A minibinder for glutathione S-transferase F12

The target is glutathione S-transferase F12 from Mesangiospermae.

Target sequence: MVVKLYGQVTAACPQRVLLCFLEKGIEFEIIHIDLDTFEQKKPEHLLRQPFGQVPAIEDGDFKLFESRAIARYYATKFADQGTNLLGKSLEHRAIVDQWADVETYYFNVLAQPLVINLIIKPRLGEKCDVVLVEDLKVKLGVVLDIYNNRLSSNRFLAGEEFTMADLTHMPAMGYLMSITDINQMVKARGSFNRWWEEISDRPSWKKLMVLAGH

Starting binder: GDELKRFIERYIPILLKRLENLEIEVDEEDLEEFIKDLRNAKNMDEYEEVRDKYHPAVIEEVEEYPIDF

The predicted pose of the binder on its target:
């Protein structure tokens, strides 16, 4: 029996889980939830994810939501195969956790509204909030400078190995790189750009892009 | 032009499915009038004016809840 992932393969949070599955060689089934028609808000899905979001997984009788929690669960469950996403020692794991938390509290809080305003809203015929977007870009630049400094002396965010700390950024980064101004901001930061090119060259990312229709 | 008409015709079934999935009851006459007004929009400005006047429950709510993208 394979894990069922309820979500949309183009959506960032489901992609975070899918990347973990692909890095670990975990077999999975995608049960499509159509975000455009608010299928995630249906009562039947609210039983899986009470906030009306994706993804959620079913693994036999075990159910879980929150993409970052799901990814850690499977990285632990399948620790003996595929990429070691969690770290080799207590201290390495702590640094992985540190940079994964940085992703949530410093990076995603900027990336998500940028993608919504510059990609999602226009696709849906909605106007973006121009003032907010410019403010978010300024703040993103500060965060990118901090990351660029970290990556000037580290191959990956948590050291010399690709880990969950890097992986958690990748779905939003894929969207951000399609935004002309943000692409230019990234390319102006040599160490950050090198990092993105390296992690986006991974087989897991390439397979995910094919699954998403790229 | 034809690009706007194709967008609006794609949007209408999405709108109707959203109402169903959210289990929201609407006045059928108000909904039919809204759909008619959408179809009569000649440009994006007119489309946006019609969209912005209608009941918020049937339009995009991307800013009121955390959403996945």
């Amino acid at each position: 029996m394979v894990v069922k992932l309820y979500g949309q393969v183009t959506a960032a949070c489901p992609q975070r889980v899918l990347l973990c599955f692909l890095e670990k060689g975990i077999e999975f089934e995608i049960i499509h939830i159509d975000l455009d028609t608010f299928e995630q808000k249906k009562p039947e899905h609210l039983l899986r994810q009470p906030f009306g979001q994706v993804p959620a997984i079913e693994d036999g009788d075990f159910k879980l939501f929150e993409s970052r929690a799901i990814a850690r669960y499977y990285a632990t469950k399948f620790a003996d195969q595929g990429t070691n996403l969690l770290g080799k020692s207590l201290e390495h794991r702590a640094i992985v956790d540190q940079w994964a938390d940085v992703e949530t509290y410093y990076f995603n809080v900027l990336a998500q509204p940028l993608v919504i305003n510059l990609i999602i809203k226009p696709r849906l015929g909605e106007k973006c909030d121009v003032v907010l977007v410019e403010d978010l870009k300024v703040k993103l630049g500060v965060v990118l400078d901090i990351y660029n400094n970290r990556l000037s002396s580290n191959r990956f965010l948590a050291g010399e190995e690709f880990t969950m700390a890097d992986l958690t950024h990748m779905p939003a980064m894929g969207y951000l790189m399609s935004i002309t101004d943000i692409n230019q901001m990234v390319k102006a930061r040599g160490s950050f750009n090198r990092w993105w090119e390296e992690i986006s060259d991974r087989p897991s990312w390439k397979k995910l892009m094919v699954l998403a229709g790229h | 032009g034809d690009e706007l008409k194709r967008f609006i015709e794609r949007y209408i079934p999405i709108l109707l499915k959203r109402l169903e999935n959210l289990e929201i009851e609407v006045d059928e006459e108000d909904l039919e009038e809204f759909i008619k007004d959408l179809r009569n929009a000649k440009n994006m400005d007119e489309y946006e004016e019609v969209r912005d006047k209608y009941h918020p429950a049937v339009i995009e709510e991307v800013e009121e809840y955390p959403i996945d993208f």

All structures and binding effects described here are computed predictions, not measurements.

Assuming the binder acquires Arg6→Glu/Glu63→Asp, the complex is predicted to be about as stable as before. Position 6 lies in the binder's first helix and position 63 in its third. Neither holds a steady contact with the target before or after, which may be why a reversed charge and a shortened acid are tolerated. The starting design remains the baseline, the best design so far, from which each mutant is made.

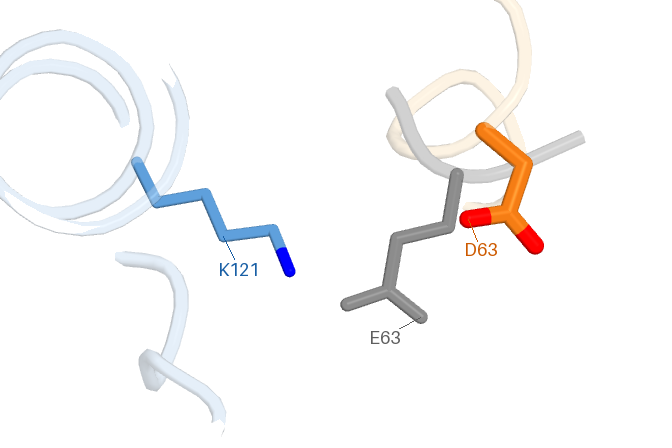
Glu63→Asp with target Lys121, showing the old side chain in gray, the new in orange and the target in blue. These views use one predicted model apiece and draw its polar contacts as dashes; the text counts only contacts that most of the models share.

When Asn21→Leu/Arg51→Asn is applied, binding is expected to weaken greatly. Binder Asn21, in the first helix, hydrogen bonds to the backbone of target Thr37 and rests against target Lys42. Binder Arg51, in the third, bonds to the backbone of target Gly125. The mutant cannot be placed reliably on the target. Leucine has no polar side-chain group and asparagine lacks arginine's reach, so either change could be responsible.

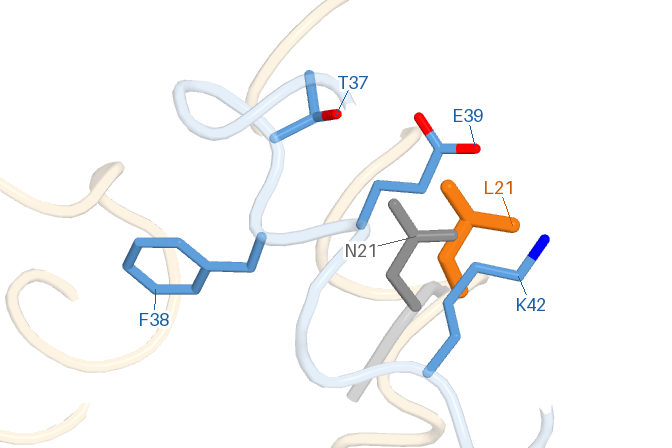
Asn21→Leu, laid onto the baseline pose, with target Thr37 and Lys42.

For Arg18→Met/Tyr47→Arg, the predicted outcome is a large loss of affinity. From the binder's first helix, Arg18 hydrogen bonds to the backbone of target Asp36 and lies along target Thr37 and Phe38. Binder Tyr47, in the third helix, only grazes target Leu124 and Gly125. No dependable binding mode emerges for the mutant. Methionine cannot replace arginine's hydrogen bond, although the new charge at position 47 may also contribute.

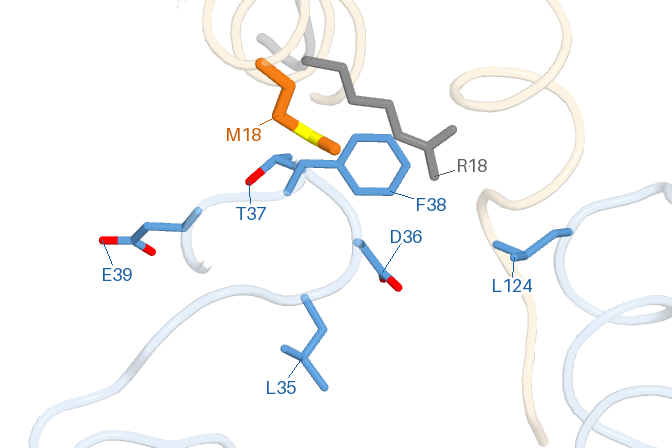
Arg18→Met, laid onto the baseline pose, with target Asp36, Thr37 and Phe38.

If the binder takes on Arg18→Tyr/Phe69→Ser, the modelled complex is far less stable. Phe69 ends the binder's tail, sharing a backbone hydrogen bond with target Ala12 and nestling among target Ala12, Gln112, Val115, Ile120, Ala172 and Tyr175. Serine seems too small and polar for this largely nonpolar pocket, and tyrosine is a rigid substitute for arginine. The mutant's placement is uncertain, and the two effects cannot be separated.

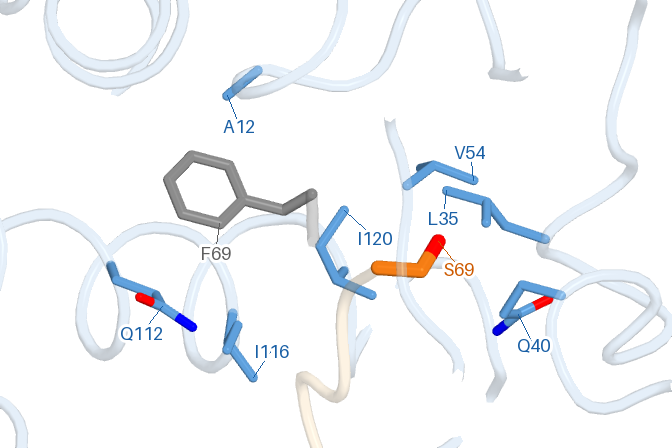
Phe69→Ser, laid onto the baseline pose, with target Ala12, Gln112 and Ile120.

With Ile67→Lys/Phe69→Asp applied, predicted binding stays about the same. The binder settles into a different pose. Its tail residue 67, formerly just brushing target Gln112 and Ile116, now lies against target Gln53. Binder Asp69 leaves the nonpolar pocket to touch target Cys13, form a backbone hydrogen bond to target Gln53 and make a salt bridge with target Arg68, despite the like charge of target Glu66 nearby. These contacts may offset the lost ring, but the baseline is kept.

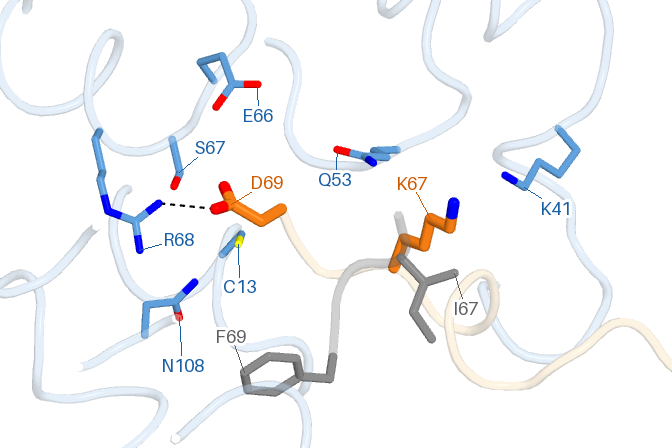
Ile67→Lys/Phe69→Asp, with the old binder laid onto the new pose, beside target Cys13, Gln53, Glu66 and Arg68.

The prediction for Arg18→Tyr/Phe69→Val is a large loss of affinity. The mutant finds no well-defined pose. Valine is nonpolar but would fill less of the pocket around target Val115 and Ile120 than phenylalanine does. Like serine, it fares poorly alongside binder Tyr18, so the loss of Arg18 may be the common cause.

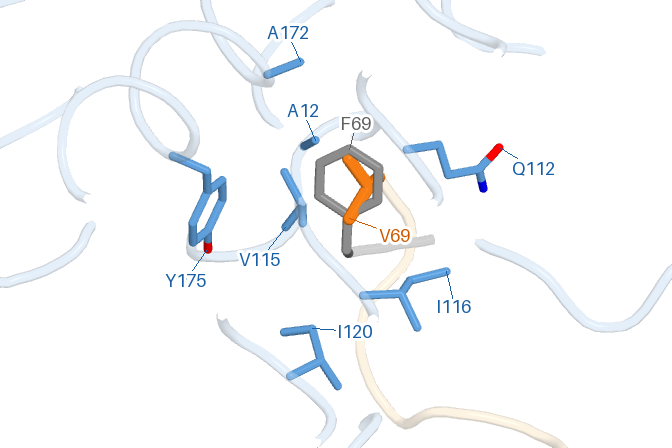
Phe69→Val with target Ala12, Val115, Ile120 and Tyr175.

Assuming Glu23→Gly/Asp68→Gln, the computed stability is essentially unchanged. Binder loop residue 23 gives up only a glancing touch on target Pro43. In the tail, residue 68 trades a hydrogen bond to the backbone of target Val54 for one to target Gln53, and lies against both residues and target Cys13. One polar contact seems to stand in for another. Binder Arg51 also loses its bond to target Gly125, with no net penalty. Neither change is retained.

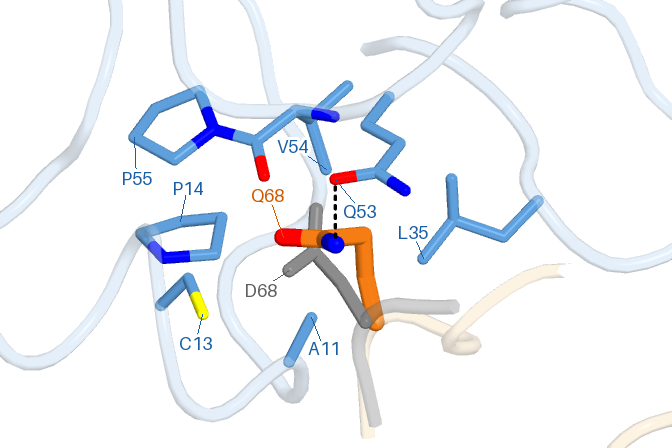
Asp68→Gln with target Cys13, Gln53 and Val54.

When Phe7→Tyr/Pro13→Arg is introduced, binding is expected to strengthen. Both positions are in the binder's first helix. Phe7 rests on target Leu124 and Gly125, whereas tyrosine keeps the Gly125 contact and hydrogen bonds to the backbone of target Pro122. Residue 13 has no steady target contact in either form, but removing a proline may make the helix more regular. In keeping with that idea, binder Arg10, Tyr11 and Ile14 gain contacts with target Arg123, Gly125 and Asp36, respectively. Either change may supply the benefit, and both enter the baseline.

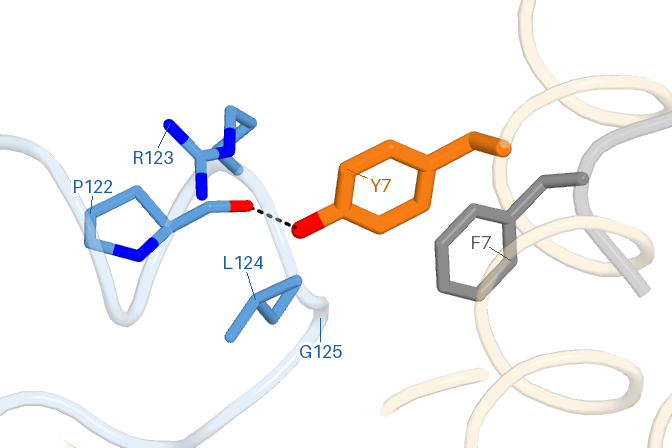
Phe7→Tyr with target Pro122, Leu124 and Gly125.

For Tyr7→Phe/Arg10→Asn/Arg51→Leu, the predicted result is a loss of affinity. Binder residue 7 gives up its bond to target Pro122 and returns to target Leu124 and Gly125. Binder Asn10 avoids the like charge of target Arg123 but also loses contact with it. Binder Leu51 keeps neither arginine's bond to target Gly125 nor its packing against target Lys127. Binder Tyr11 and Ile67 lose contacts too, and a new salt bridge from binder Asp52 to target Lys127 apparently cannot make up for the looser hold on this loop.

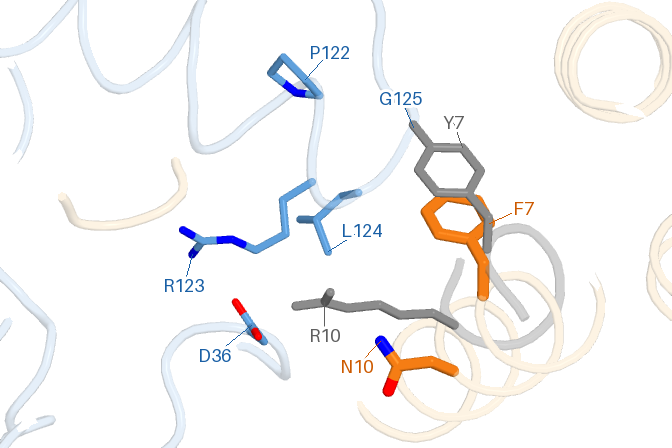
Tyr7→Phe/Arg10→Asn with target Asp36, Pro122, Arg123 and Gly125.

If the binder acquires Tyr7→Phe/Tyr47→Phe/Ile67→Leu, the complex is predicted to be more stable. Binder residues 7 and 47 lose their hydrogen bonds to the target backbone, at Pro122 and Gly125 respectively, and both rings lie against Gly125. In the tail, Leu67 keeps isoleucine's contacts with target Lys121 and Glu126 and adds target Phe38, Ile116 and Leu124. Leucine branches farther from the backbone and may fit this nonpolar patch better, though its effect is not isolated. The gain comes even as binder Arg10 leaves target Arg123 and binder Asp68 loses a salt bridge to target Lys41. This mutant becomes the baseline.

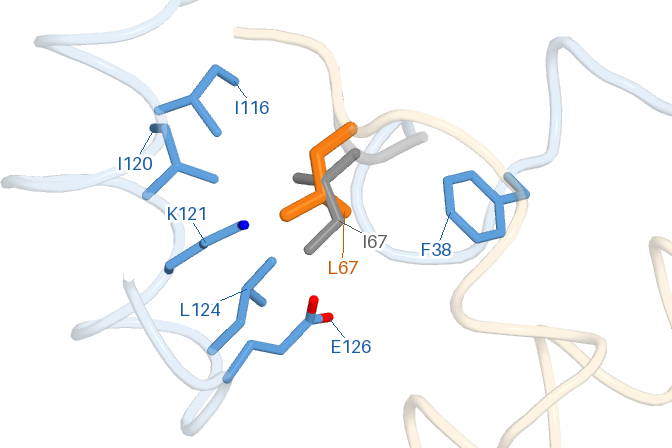
Ile67→Leu with target Phe38, Ile116, Lys121 and Leu124.

Once Arg18→Asp/Phe69→Val is applied, modelled binding weakens sharply. In the baseline, binder Arg18 now also forms a salt bridge with target Glu126. Aspartate would put a negative charge near both that residue and target Asp36, while valine would underfill the pocket occupied by binder Phe69. Either could explain why no reliable pose is found.

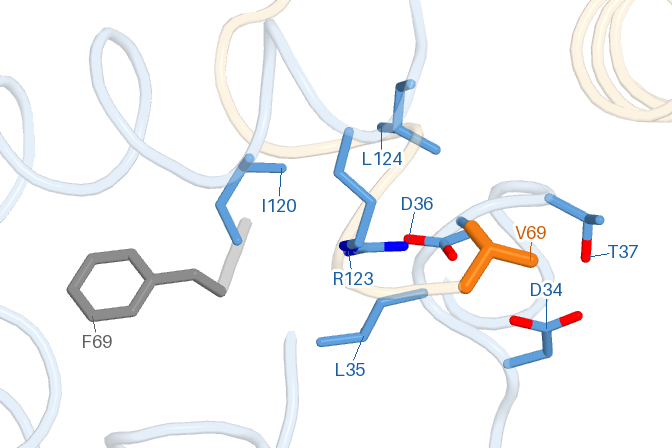
Phe69→Val, laid onto the baseline pose, with target Leu35, Ile120 and Leu124.

The computed outcome of Phe7→Tyr/Arg51→Ala is lower affinity. Binder Ala51 loses all of arginine's contacts with target Gly125, Glu126 and Lys127. Binder Tyr7 bonds to the backbone of target Gly125 and binder Asn21 gains a bond to target Thr37, but binder Tyr11 and Phe47 come away from Gly125, and binder Leu67 from Glu126. Since Tyr7 was part of an earlier gain, the truncation at position 51 is the likelier cause.

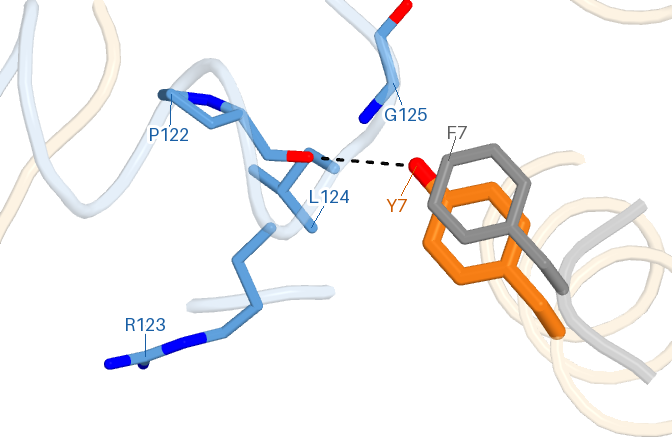
Phe7→Tyr with target Pro122, Arg123, Leu124 and Gly125.

Assuming the binder carries Arg51→Gln/Phe69→Thr, the complex is expected to be far less stable. Binder Gln51 preserves the bond to target Gly125, but binder Thr69 abandons the pocket for a hydrogen bond to target Glu66. The pose moves, and binder Leu67 loses target Phe38, Ile116 and Lys121. New contacts from binder Glu48 and Asp52 to target Lys127, and from binder Tyr65 to target Ile116, do not compensate. The displaced tail plausibly accounts for much of the loss.

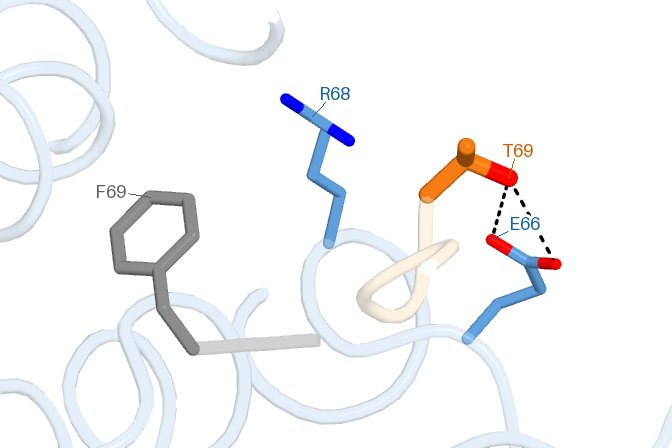
Phe69→Thr, with the old binder laid onto the new pose, beside target Glu66 and Arg68.

When Arg18→Met/Phe69→Tyr is made, binding is predicted to weaken greatly. Methionine can offer neither the hydrogen bond to target Asp36 nor the salt bridge to target Glu126. Tyrosine keeps the terminal ring but would bring a hydroxyl into mostly nonpolar surroundings. The mutant has no trustworthy placement, which suggests that an aromatic residue at position 69 is not sufficient by itself.

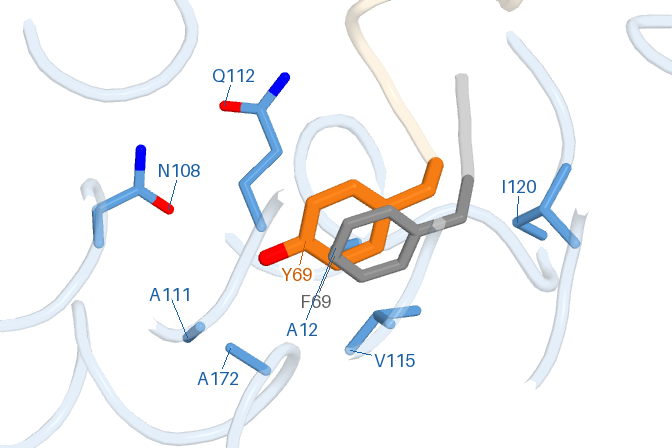
Phe69→Tyr with target Ala12, Gln112, Val115 and Ile120.

For Tyr11→Met/Arg51→Asp, the prediction is a loss of affinity. In the binder's first helix, residue 11 moves from target Gly125 to Leu124. Binder Asp51 only skims Gly125, and its charge may be unwelcome near target Glu126. The binder shifts, its Arg18 losing the salt bridge to Glu126 and its Leu67 exchanging target Phe38 and Ile116 for Gln53.

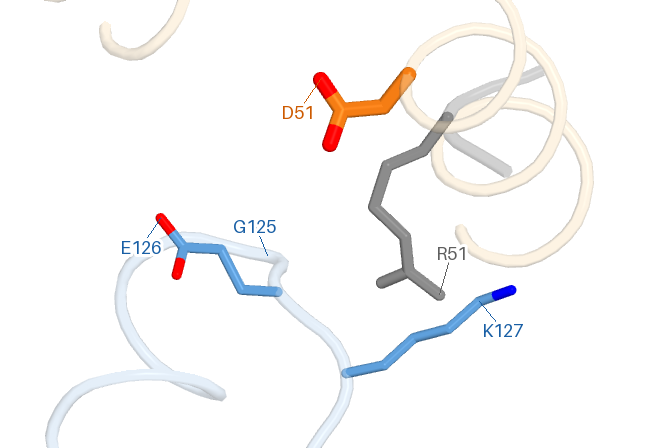
Arg51→Asp with target Gly125, Glu126 and Lys127.

Should the binder acquire Ile14→Thr/Asn21→Asp, the modelled complex becomes far less stable. Both changes fall in the first helix, where Ile14 leans on target Asp36 and Asn21 bonds to the backbone of target Thr37. Threonine offers less nonpolar surface, and aspartate lacks asparagine's hydrogen bond donor. Either may loosen the helix from this target loop, but the mutant's pose is too uncertain to tell.

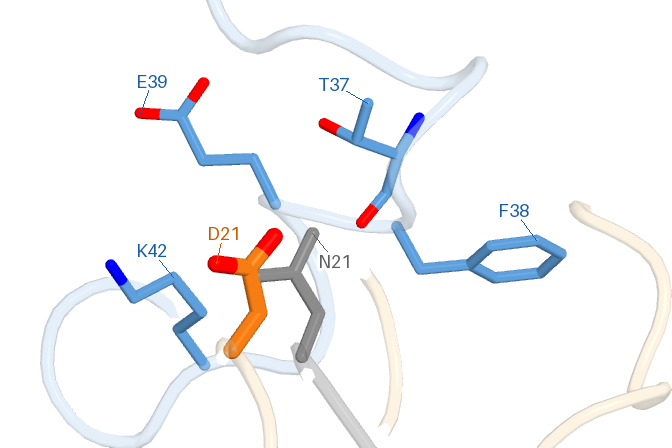
Asn21→Asp with target Thr37, Glu39 and Lys42.

With Val62→Tyr/Tyr65→Glu/Leu67→Phe in place, binding is expected to persist at about the same strength. Binder Tyr62, in the third helix, firms up valine's faint contact with target Phe38 and hydrogen bonds to target Glu126, while binder Asp52 meets target Lys127. In the tail, Glu65 largely releases target Phe38, and Phe67 keeps target Ile116, Lys121 and Glu126 but loses Phe38 and Leu124. Gains and losses appear to cancel, and the baseline stands.

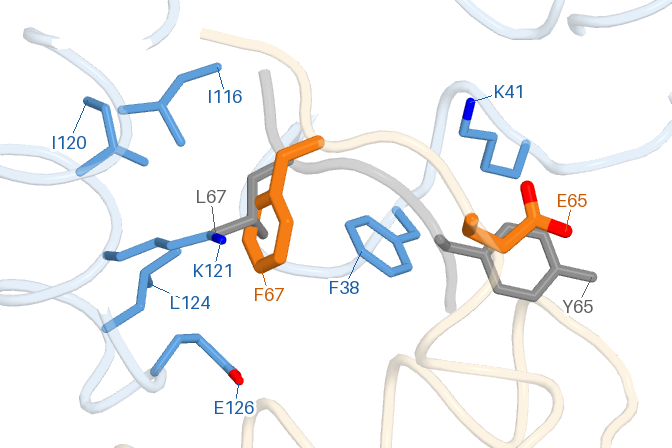
Tyr65→Glu/Leu67→Phe with target Phe38, Lys41, Ile116 and Lys121.

The predicted outcome of Gly1→Ser/Glu48→Asp is a gain of affinity. Neither the binder's first residue nor position 48, in its third helix, steadily touches the target before or after. Elsewhere, binder Asp52 gains a salt bridge with target Lys127 and binder Tyr11 leaves target Gly125. The contacts do not clearly explain the improvement. Both changes are carried forward.

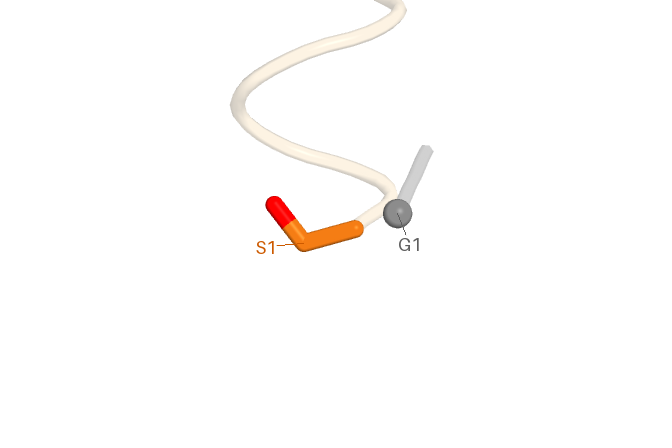
Gly1→Ser, with no target residue near enough to be drawn.

This mutant is the best design overall and is predicted to bind far better than the starting binder, from which it differs by Gly1→Ser/Pro13→Arg/Tyr47→Phe/Glu48→Asp/Ile67→Leu.

Final binder: SDELKRFIERYIRILLKRLENLEIEVDEEDLEEFIKDLRNAKNMDEFDEVRDKYHPAVIEEVEEYPLDF

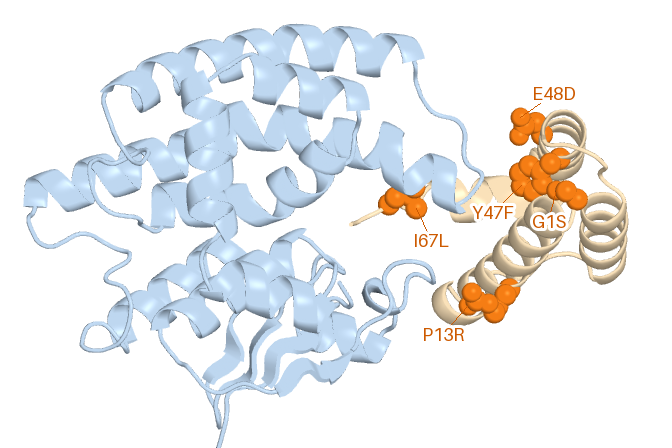
The final complex, with the target in pale blue, the binder in pale orange and the side chains that differ from the start as orange spheres.

The predictions favor a binder that holds the target's loops with polar side chains and covers its nonpolar surface with the tail. In the binder's first helix, they favor Arg18 and Asn21 as hydrogen bond donors to the backbone of target Asp36 and Thr37, with Arg18 also pairing with target Glu126. Binder Ile14 and Leu22 pack alongside, and position 13 may be better without proline. In the tail, they favor leucine at 67 against target Phe38, Ile116 and Leu124, and phenylalanine at 69 in the pocket lined by target Ala12, Val115, Ile120 and Tyr175. The binder's rings at 7 and 47 can cover target Gly125 without hydroxyl groups, and its Asp52 complements target Lys127.

The predictions disfavor replacing binder Arg18, Asn21 or Arg51, although each was changed only together with other residues, and Arg51 has no steady target contact in the final model. Replacing binder Phe69 is also best avoided: only aspartate, accompanied by Lys67 and a different pose, leaves predicted binding intact.